Nanobody design against an Actinomycetes GDSL-type esterase/lipase

The nanobody covers a surface of helices and loops on its target, a GDSL-type esterase/lipase family protein from Actinomycetes. Aromatic and aliphatic side chains lie there alongside polar and acidic ones. All structures are computed, as is every verdict on whether a change strengthens, weakens or maintains binding; nothing is measured.

Target sequence: RYGNSFDKTIRTKTYPAIVKSLRAVHKKAPHARVAILTYPWILPKKTGCFPSMPVAKGDVPYLRNEQATLNSAVVRAAKKTHSVAVNLNGVSNGHDACKKAGVRWIEPVIGGSNPVIVHPNPLGERRMAKQAEKVLHLH

Starting nanobody: EVQLVESGGGLVQPGGSLRLSCVGSGRVLEDYTVGWYRQAPGQEPEFLARIETDGEINYADSVKGRFTISRDLAKSTVYLQMDYLKPEDTAVYYCNARNILIFFFAWGQGTQVTVSS

Modelled complex:
Amino acid sequence: RYGNSFDKTIRTKTYPAIVKSLRAVHKKAPHARVAILTYPWILPKKTGCFPSMPVAKGDVPYLRNEQATLNSAVVRAAKKTHSVAVNLNGVSNGHDACKKAGVRWIEPVIGGSNPVIVHPNPLGERRMAKQAEKVLHLH
Amino acid sequence: EVQLVESGGGLVQPGGSLRLSCVGSGRVLEDYTVGWYRQAPGQEPEFLARIETDGEINYADSVKGRFTISRDLAKSTVYLQMDYLKPEDTAVYYCNARNILIFFFAWGQGTQVTVSS
């Protein structure tokens, strides 16, 4: 299955790299509050939207779980480095790329560039900023 | 940046073989999970095989024993060797590359495979 190699990569490479990056930010700006955001869900839990998101239906739950593992590593790295984690898992649920315009926070892959890095649309950006303000107690 | 081009499709008799190629441009494919899918008209897309960044390989039960995925990282190419082809294998075959850690997706244009007498 997917899980072993990808989970190993997160544990052995991705998590340490995030920790290193957060420590570097703290060193360069020792008096700043440092926050890191998880990513909004890009896929739903079960049923995807091929071909808009070009992921076979059997892979959707697996990739959803791998994003959960990645997001957990971000949160743990924030704790390790005394940074603030802005965790989007709760608020972004139901706003993945397979939802309708006006609901989704992430634009689907098809209809855009190939290749693509999947990233938030304007609605997603506003909602992520709102969650960051809430977590950081900003007005 | 990876751009993908499939080739090797065509018309073949039942019981025959084809080798599909998926050539990636730009960065080496070793950083990506690369997979093969197919879609026949009016059907849902079907996963066939994938090769992970560490070389771990997975096949769909429907093609296990007949199809073999492999890669040549020096040529930035992933192959799908298809043996004992059946009319039911007729479809457009696509490769894709993804890296969920950076939310990256790429796919090829597709190559037609037709298995017919």

Numbering is sequential along each chain, without an antibody scheme. Each step makes substitutions in the working design, the best nanobody so far. Initially, its CDR3 loop lays hydrophobic side chains against target Phe6, Ile42 and Leu70, while its Arg50 and Arg98 pair with target Asp59.

Step 1, R50M+D54R+R98V+L101W, spans CDR2 and CDR3 and is predicted to diminish binding sharply. It removes both arginines that pair with target Asp59 and puts a bulky indole where leucine meets target Phe6, Ile10 and Leu70. Either could hurt, but the variant cannot be placed reliably, and the starting design stays.

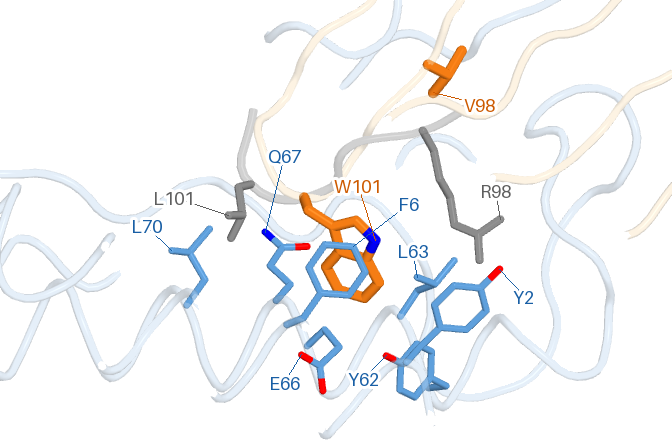
L101W and R98V near target Phe6, Leu63 and Leu70, with old side chains gray, new ones orange and target residues blue. Each close-up shows one of several predicted models, with close polar atoms joined by dashes; the discussion ignores those that don't recur across predictions.

Step 2, R98G+L101S in CDR3, ranks far lower and yields no dependable complex. Glycine cannot reproduce the salt bridge to target Asp59, and serine is a small, polar stand-in for leucine against target Phe6, Ile10 and Leu70. Both losses plausibly contribute.

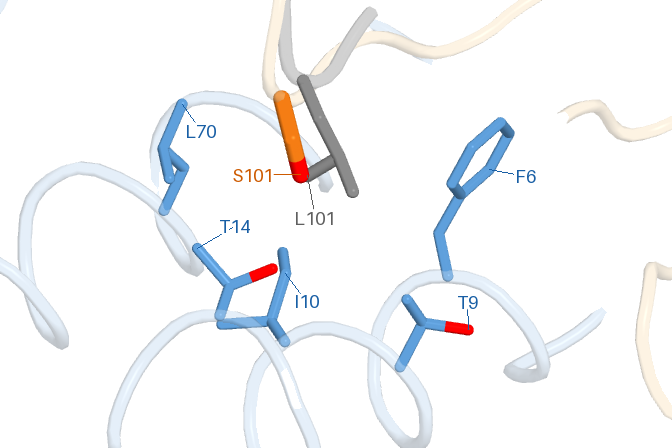
L101S beside target Phe6, Ile10 and Leu70.

In step 3, E52T+F104G+F105L is predicted to diminish binding greatly. Binder Glu52 in CDR2 only grazes target Ser5, whereas CDR3 Phe104 rests on target Pro115 and CDR3 Phe105 on target Ile42, Val55 and Val118. Removing both rings may cost nonpolar contact and loosen the loop, though the new arrangement is uncertain.

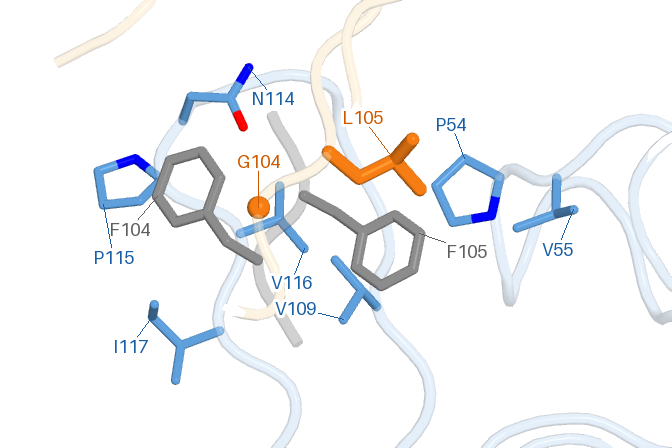
F105L and F104G near target Val55, Pro115 and Val116.

Step 4, I100L+F103Y+F104Y in CDR3, ranks far higher and becomes the working design. Binder Leu100 keeps isoleucine's contact with target Phe6 and also reaches target Leu63, Glu66 and Gln67. Binder Tyr103 retains the old ring's contacts and adds a hydrogen bond to target Gln67, while binder Tyr104 stays on target Pro115. Fuller packing and a polar partner for the glutamine probably help, but their shares cannot be separated.

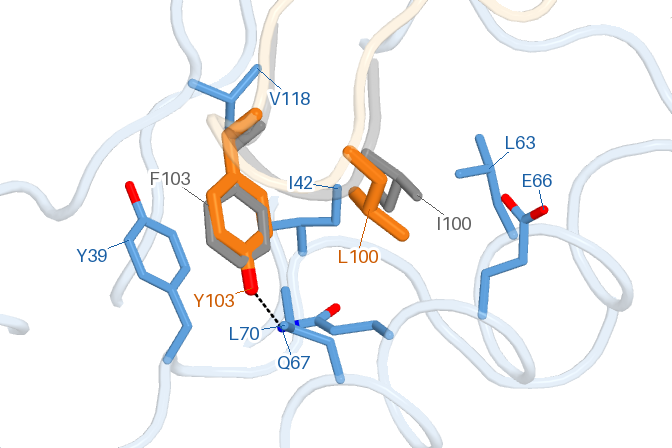
F103Y and I100L among target Ile42, Leu63, Glu66 and Gln67.

With L101H+I102A+A106M, again in CDR3, step 5 ranks far lower. Binder His101 keeps target Phe6 and adds target Thr14, binder Ala102 loses a faint contact with target Ile117, and binder Met106 extends to target Asn114. The additions may be outweighed by a polar ring in a greasy spot, or by the loss of binder Arg98's salt bridge to target Asp59.

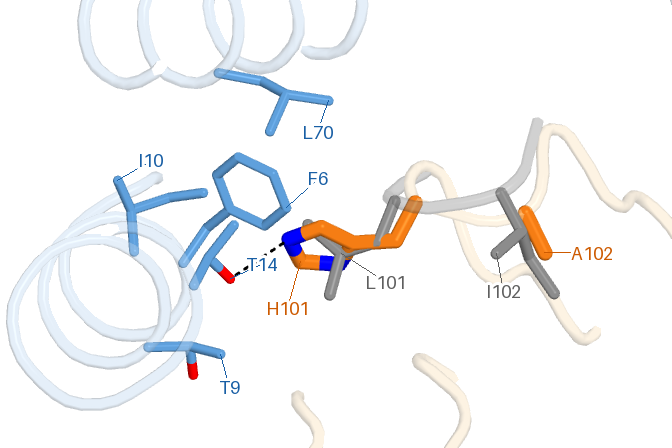
L101H and I102A with target Phe6, Thr14 and Leu70.

Step 6, T33S+Y104M, is predicted to boost binding and is carried forward. Binder position 33, in CDR1, makes no lasting contact with either side chain. The flexible methionine in CDR3 keeps target Pro115 and adds target Ile117, which may explain the gain. Binder framework Tyr37 also recovers a hydrogen bond to target Asp59.

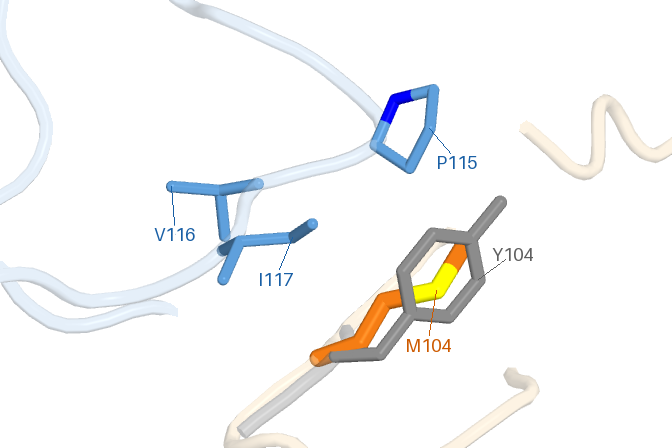
Y104M beside target Pro115, Val116 and Ile117.

Step 7 brings N58I+N99K+M104Y+F105P, which ranks higher and is adopted. The nanobody settles into a different position. Its Pro105 keeps only target Val55 and, lacking an amide hydrogen, gives up the backbone hydrogen bond to target Val116. Binder Tyr104 now bonds to that backbone and spreads over target Met53, Pro54, Val109 and Pro115. Binder Ile58 trades target Tyr2 for Gly3, and binder Lys99 skims target Phe6. Meanwhile, binder Arg50 gains hydrogen bonds to target Tyr2 and the backbone of target Arg1. Tyrosine's return suggests that the best residue at 104 depends on its neighbours.

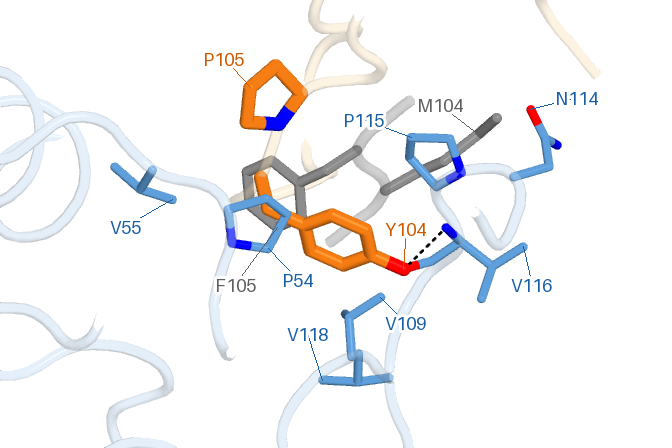
F105P and M104Y with target Pro54, Val55, Val109 and Val116.

For step 8, R98E+L100Y is predicted to diminish binding severely, leaving no credible placement. In the working design, Arg98 now pairs with target Glu66, and Leu100 fits against target Phe6 and Ile10. Glutamate would likely repel the target's acid, and tyrosine may be too large for the leucine's space.

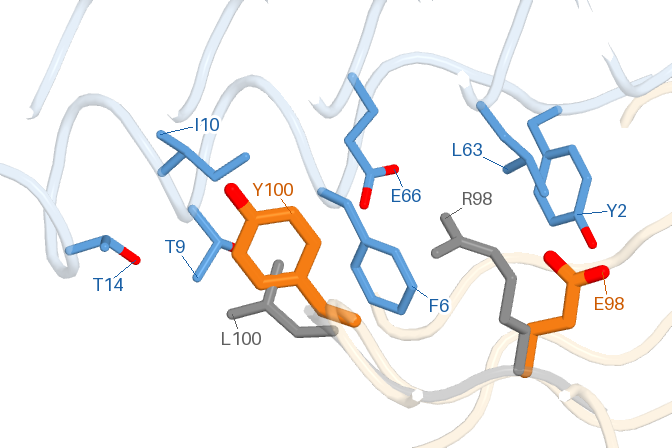
L100Y and R98E, overlaid on the earlier design's pose, near target Phe6, Ile10 and Glu66.

Step 9, E52V+R98L+Y103F, ranks far lower. Each substitution strips a polar group. Binder Val52 loses the hydrogen bond to the backbone of target Gly3, binder Leu98 keeps target Leu63 but forfeits the salt bridge to target Glu66, and binder Phe103 no longer reaches either of those helix residues. Nonpolar replacements seem poorly suited to this partly polar surface.

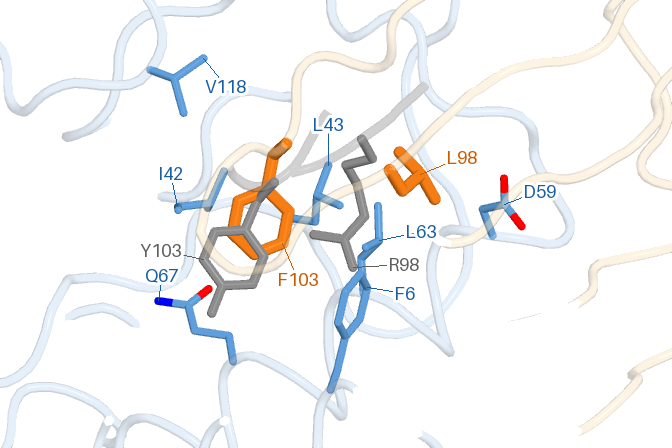
Y103F and R98L near target Ile42, Leu63 and Gln67.

In step 10, D31L+S33G+P105A is predicted to diminish binding substantially. Neither new CDR1 residue holds a contact, whereas binder Ser33 formerly lies against target Phe6. Binder Ala105 leaves target Val55 and merely brushes target Asn114. The nanobody moves, perhaps because glycine and the loss of proline relax its loops.

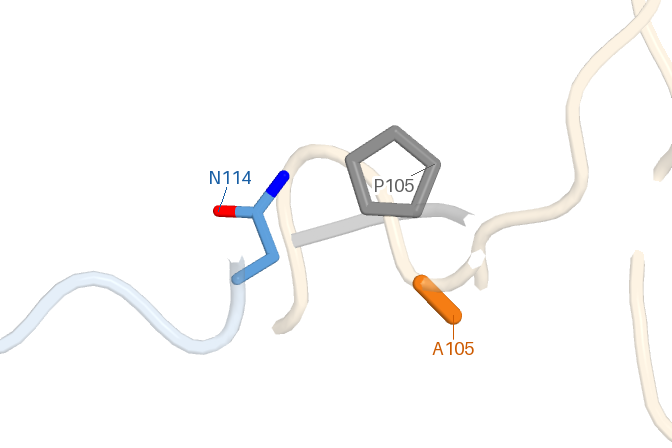
P105A near target Asn114, with the old binder overlaid on the new pose.

D54N+Y59L+L100G+Y103K, step 11, ranks far lower. The CDR2 substitutions affect marginal contacts, so CDR3 is the likelier cause. Binder Gly100 has no side chain to offer target Phe6 and Ile10, and binder Lys103 leaves the tyrosine's site around target Ile42 and Leu63 for target Pro115 and Ile117 as the nanobody repositions.

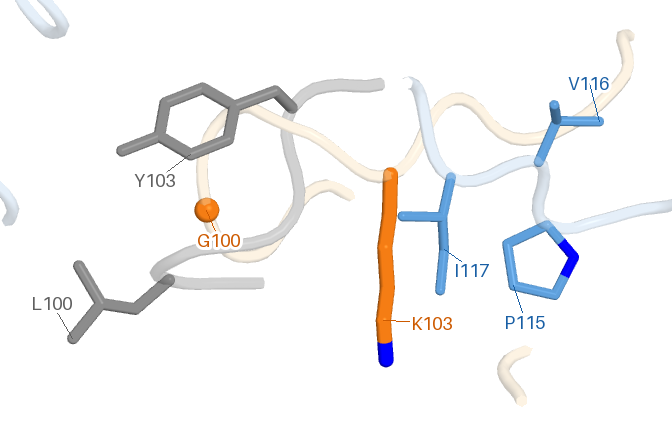
Y103K and L100G with target Pro115 and Ile117, the old binder overlaid on the new pose.

Step 12, L100P+I102G+Y103F+P105S, is predicted to diminish binding heavily. It removes the leucine on target Phe6 and Ile10 and the isoleucine along target Pro115 to Ile117. Relocating a proline and adding glycine could also reshape CDR3, but there is no trustworthy complex to confirm this.

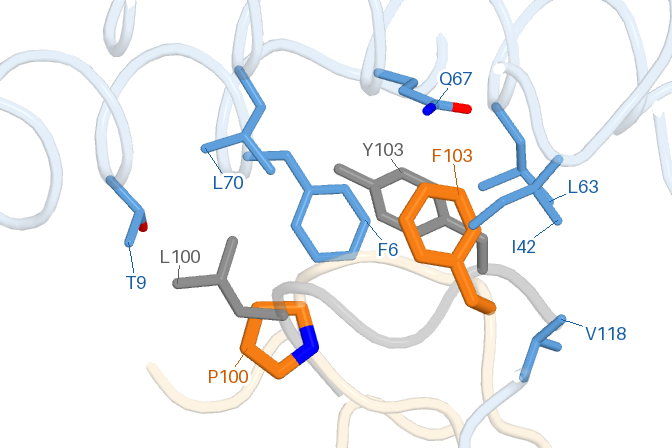
Y103F and L100P with target Phe6, Ile42 and Gln67.

Step 13 combines S33V+I58N+Y103F+P105F and ranks far lower. Binder Val33 still meets target Phe6, but binder Phe103 exchanges target Glu66 and Gln67 for Leu43. The binder's restored Asn58 and Phe105 find no stable partners, and its Arg50 loses the hydrogen bonds to target Arg1 and Tyr2. Starting residues apparently need not fit once their surroundings change.

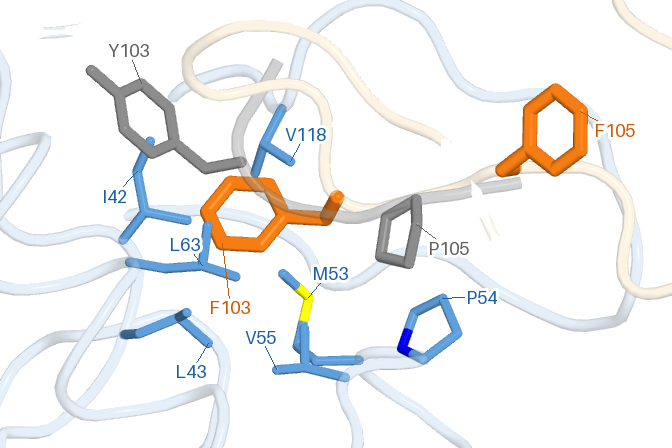
Y103F and P105F near target Ile42, Leu43, Val55 and Leu63.

In step 14, D54T+E56D+L101F is predicted to boost binding, giving a new working design. Binder Phe101 keeps target Leu70 and reaches target Thr14, plausibly because the larger ring spans those helical positions. In CDR2, Thr54 remains marginal at target Ser5, and the shorter Asp56 loses contact with target Gly3 and Asn4. Binder Glu52 gains a hydrogen bond to target Ser5, so the ring cannot take sole credit.

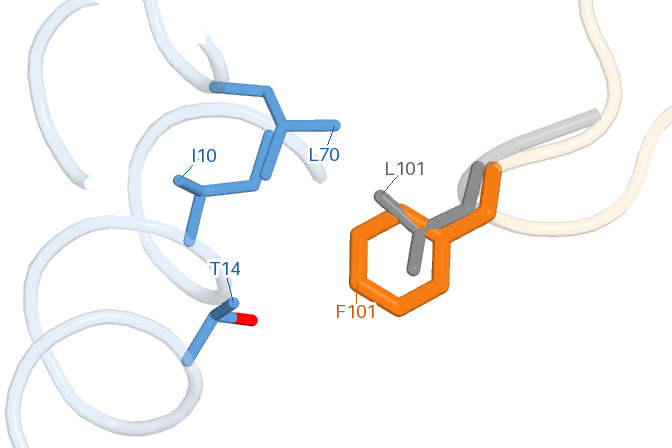
L101F beside target Ile10, Thr14 and Leu70.

Step 15, F101S+P105I, ranks far lower, with its placement unresolved. Serine is probably too small and polar to cover target Thr14 and Leu70. Isoleucine could in principle suit target Val55, but it lacks proline's restraint on the CDR3 backbone.

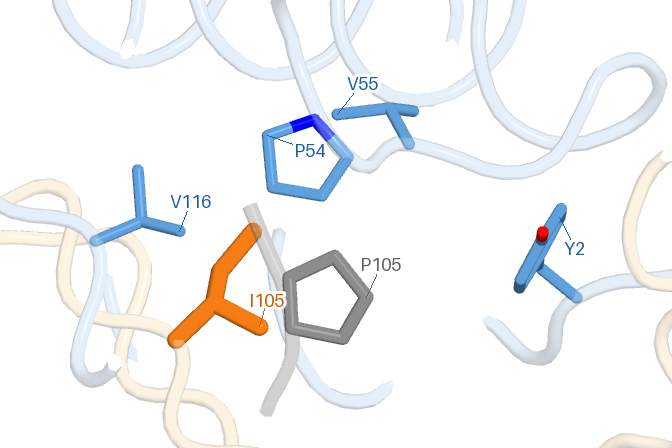
P105I near target Pro54, Val55 and Val116.

At step 16, T53S+Y59K+L100D is predicted to diminish binding steeply. Binder Asp100 makes only glancing contacts where leucine sits against target Phe6, Thr9 and Ile10, and it brings a negative charge near target Glu66, a likely mismatch. Binder Ser53 loses target Phe6, binder Lys59 makes no lasting contact, and the nanobody is displaced.

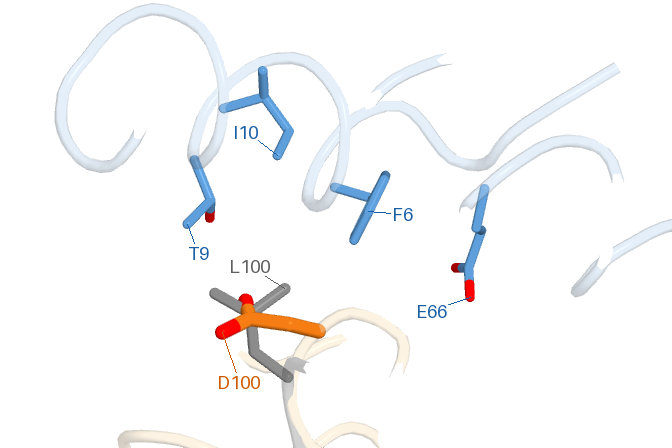
L100D among target Phe6, Thr9, Ile10 and Glu66.

Step 17, S33R+Y59R+K99R, ranks far lower. Binder Arg33 gains a salt bridge to target Glu66 and a hydrogen bond to target Tyr62, while the other new arginines stay unengaged. However, serine's contacts with target Tyr2 and Phe6 disappear, as do links from binder Phe47 and Arg50 to target Arg1. The new bonds apparently do not repay that disruption.

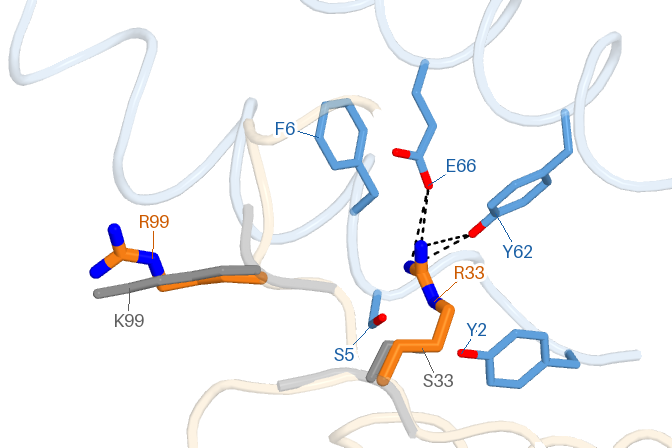
S33R and K99R near target Tyr2, Phe6, Tyr62 and Glu66.

Step 18, S33G+R50Y+T53S+L100I, is predicted to diminish binding strongly and gives no reliable complex. Binder Ser33, Thr53 and Leu100 all meet target Phe6 in the working design, and its Arg50 bonds to target Arg1 and Tyr2. Changing them together probably undermines the hold on the target's N-terminal segment.

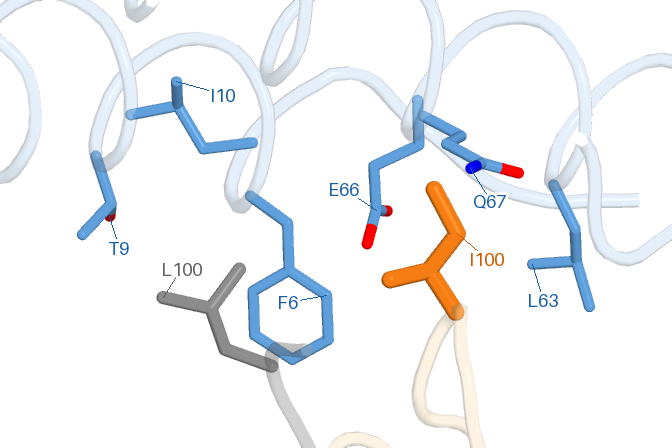
L100I, overlaid on the earlier design's pose, near target Phe6, Thr9 and Ile10.

The best design overall comes from step 14 and ranks far higher than the start, with a confidently predicted interface. It carries T33S+D54T+E56D+N58I+N99K+I100L+L101F+F103Y+F104Y+F105P.

Final nanobody: EVQLVESGGGLVQPGGSLRLSCVGSGRVLEDYSVGWYRQAPGQEPEFLARIETTGDIIYADSVKGRFTISRDLAKSTVYLQMDYLKPEDTAVYYCNARKLFIYYPAWGQGTQVTVSS

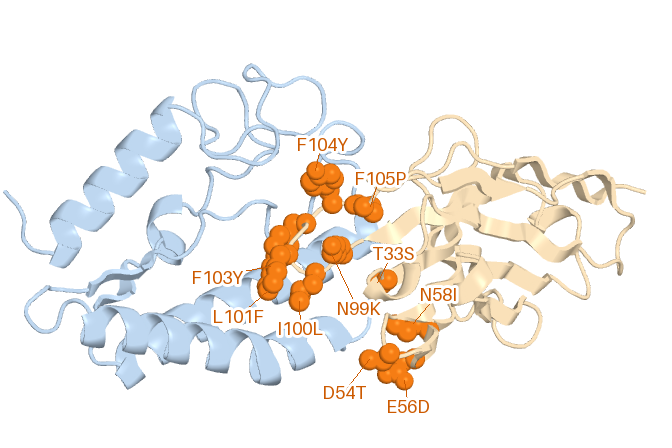
The final complex, with the target pale blue, the binder pale orange and side chains that differ from the start as orange spheres.

The predictions favor a CDR3 that matches the mixed chemistry of the target's helices. That means binder Arg98 against target Glu66, leucine at 100 on target Phe6 and Ile10, phenylalanine at 101 across target Thr14 and Leu70, and tyrosine at 103 between target Ile42 and Gln67. Binder Tyr104 and Pro105 together cover the loop at target Pro54 and Val55.

Outside CDR3, they favor a small serine at binder position 33, with binder Arg50 and Glu52 hydrogen bonding to the target's N-terminal segment and binder Thr53 and Ile58 resting against it. The binder's unchanged framework residues Tyr37, Glu44, Pro45 and Trp107 cover the stretch from target Phe50 to Asp59.

Designs rank lower when they replace binder Arg98, put small or polar residues at 100 or 101, introduce glycine into the loops, or give up Tyr103 or Pro105 once these are in place. Because every step changes several residues, these predicted preferences describe combinations more securely than any single position.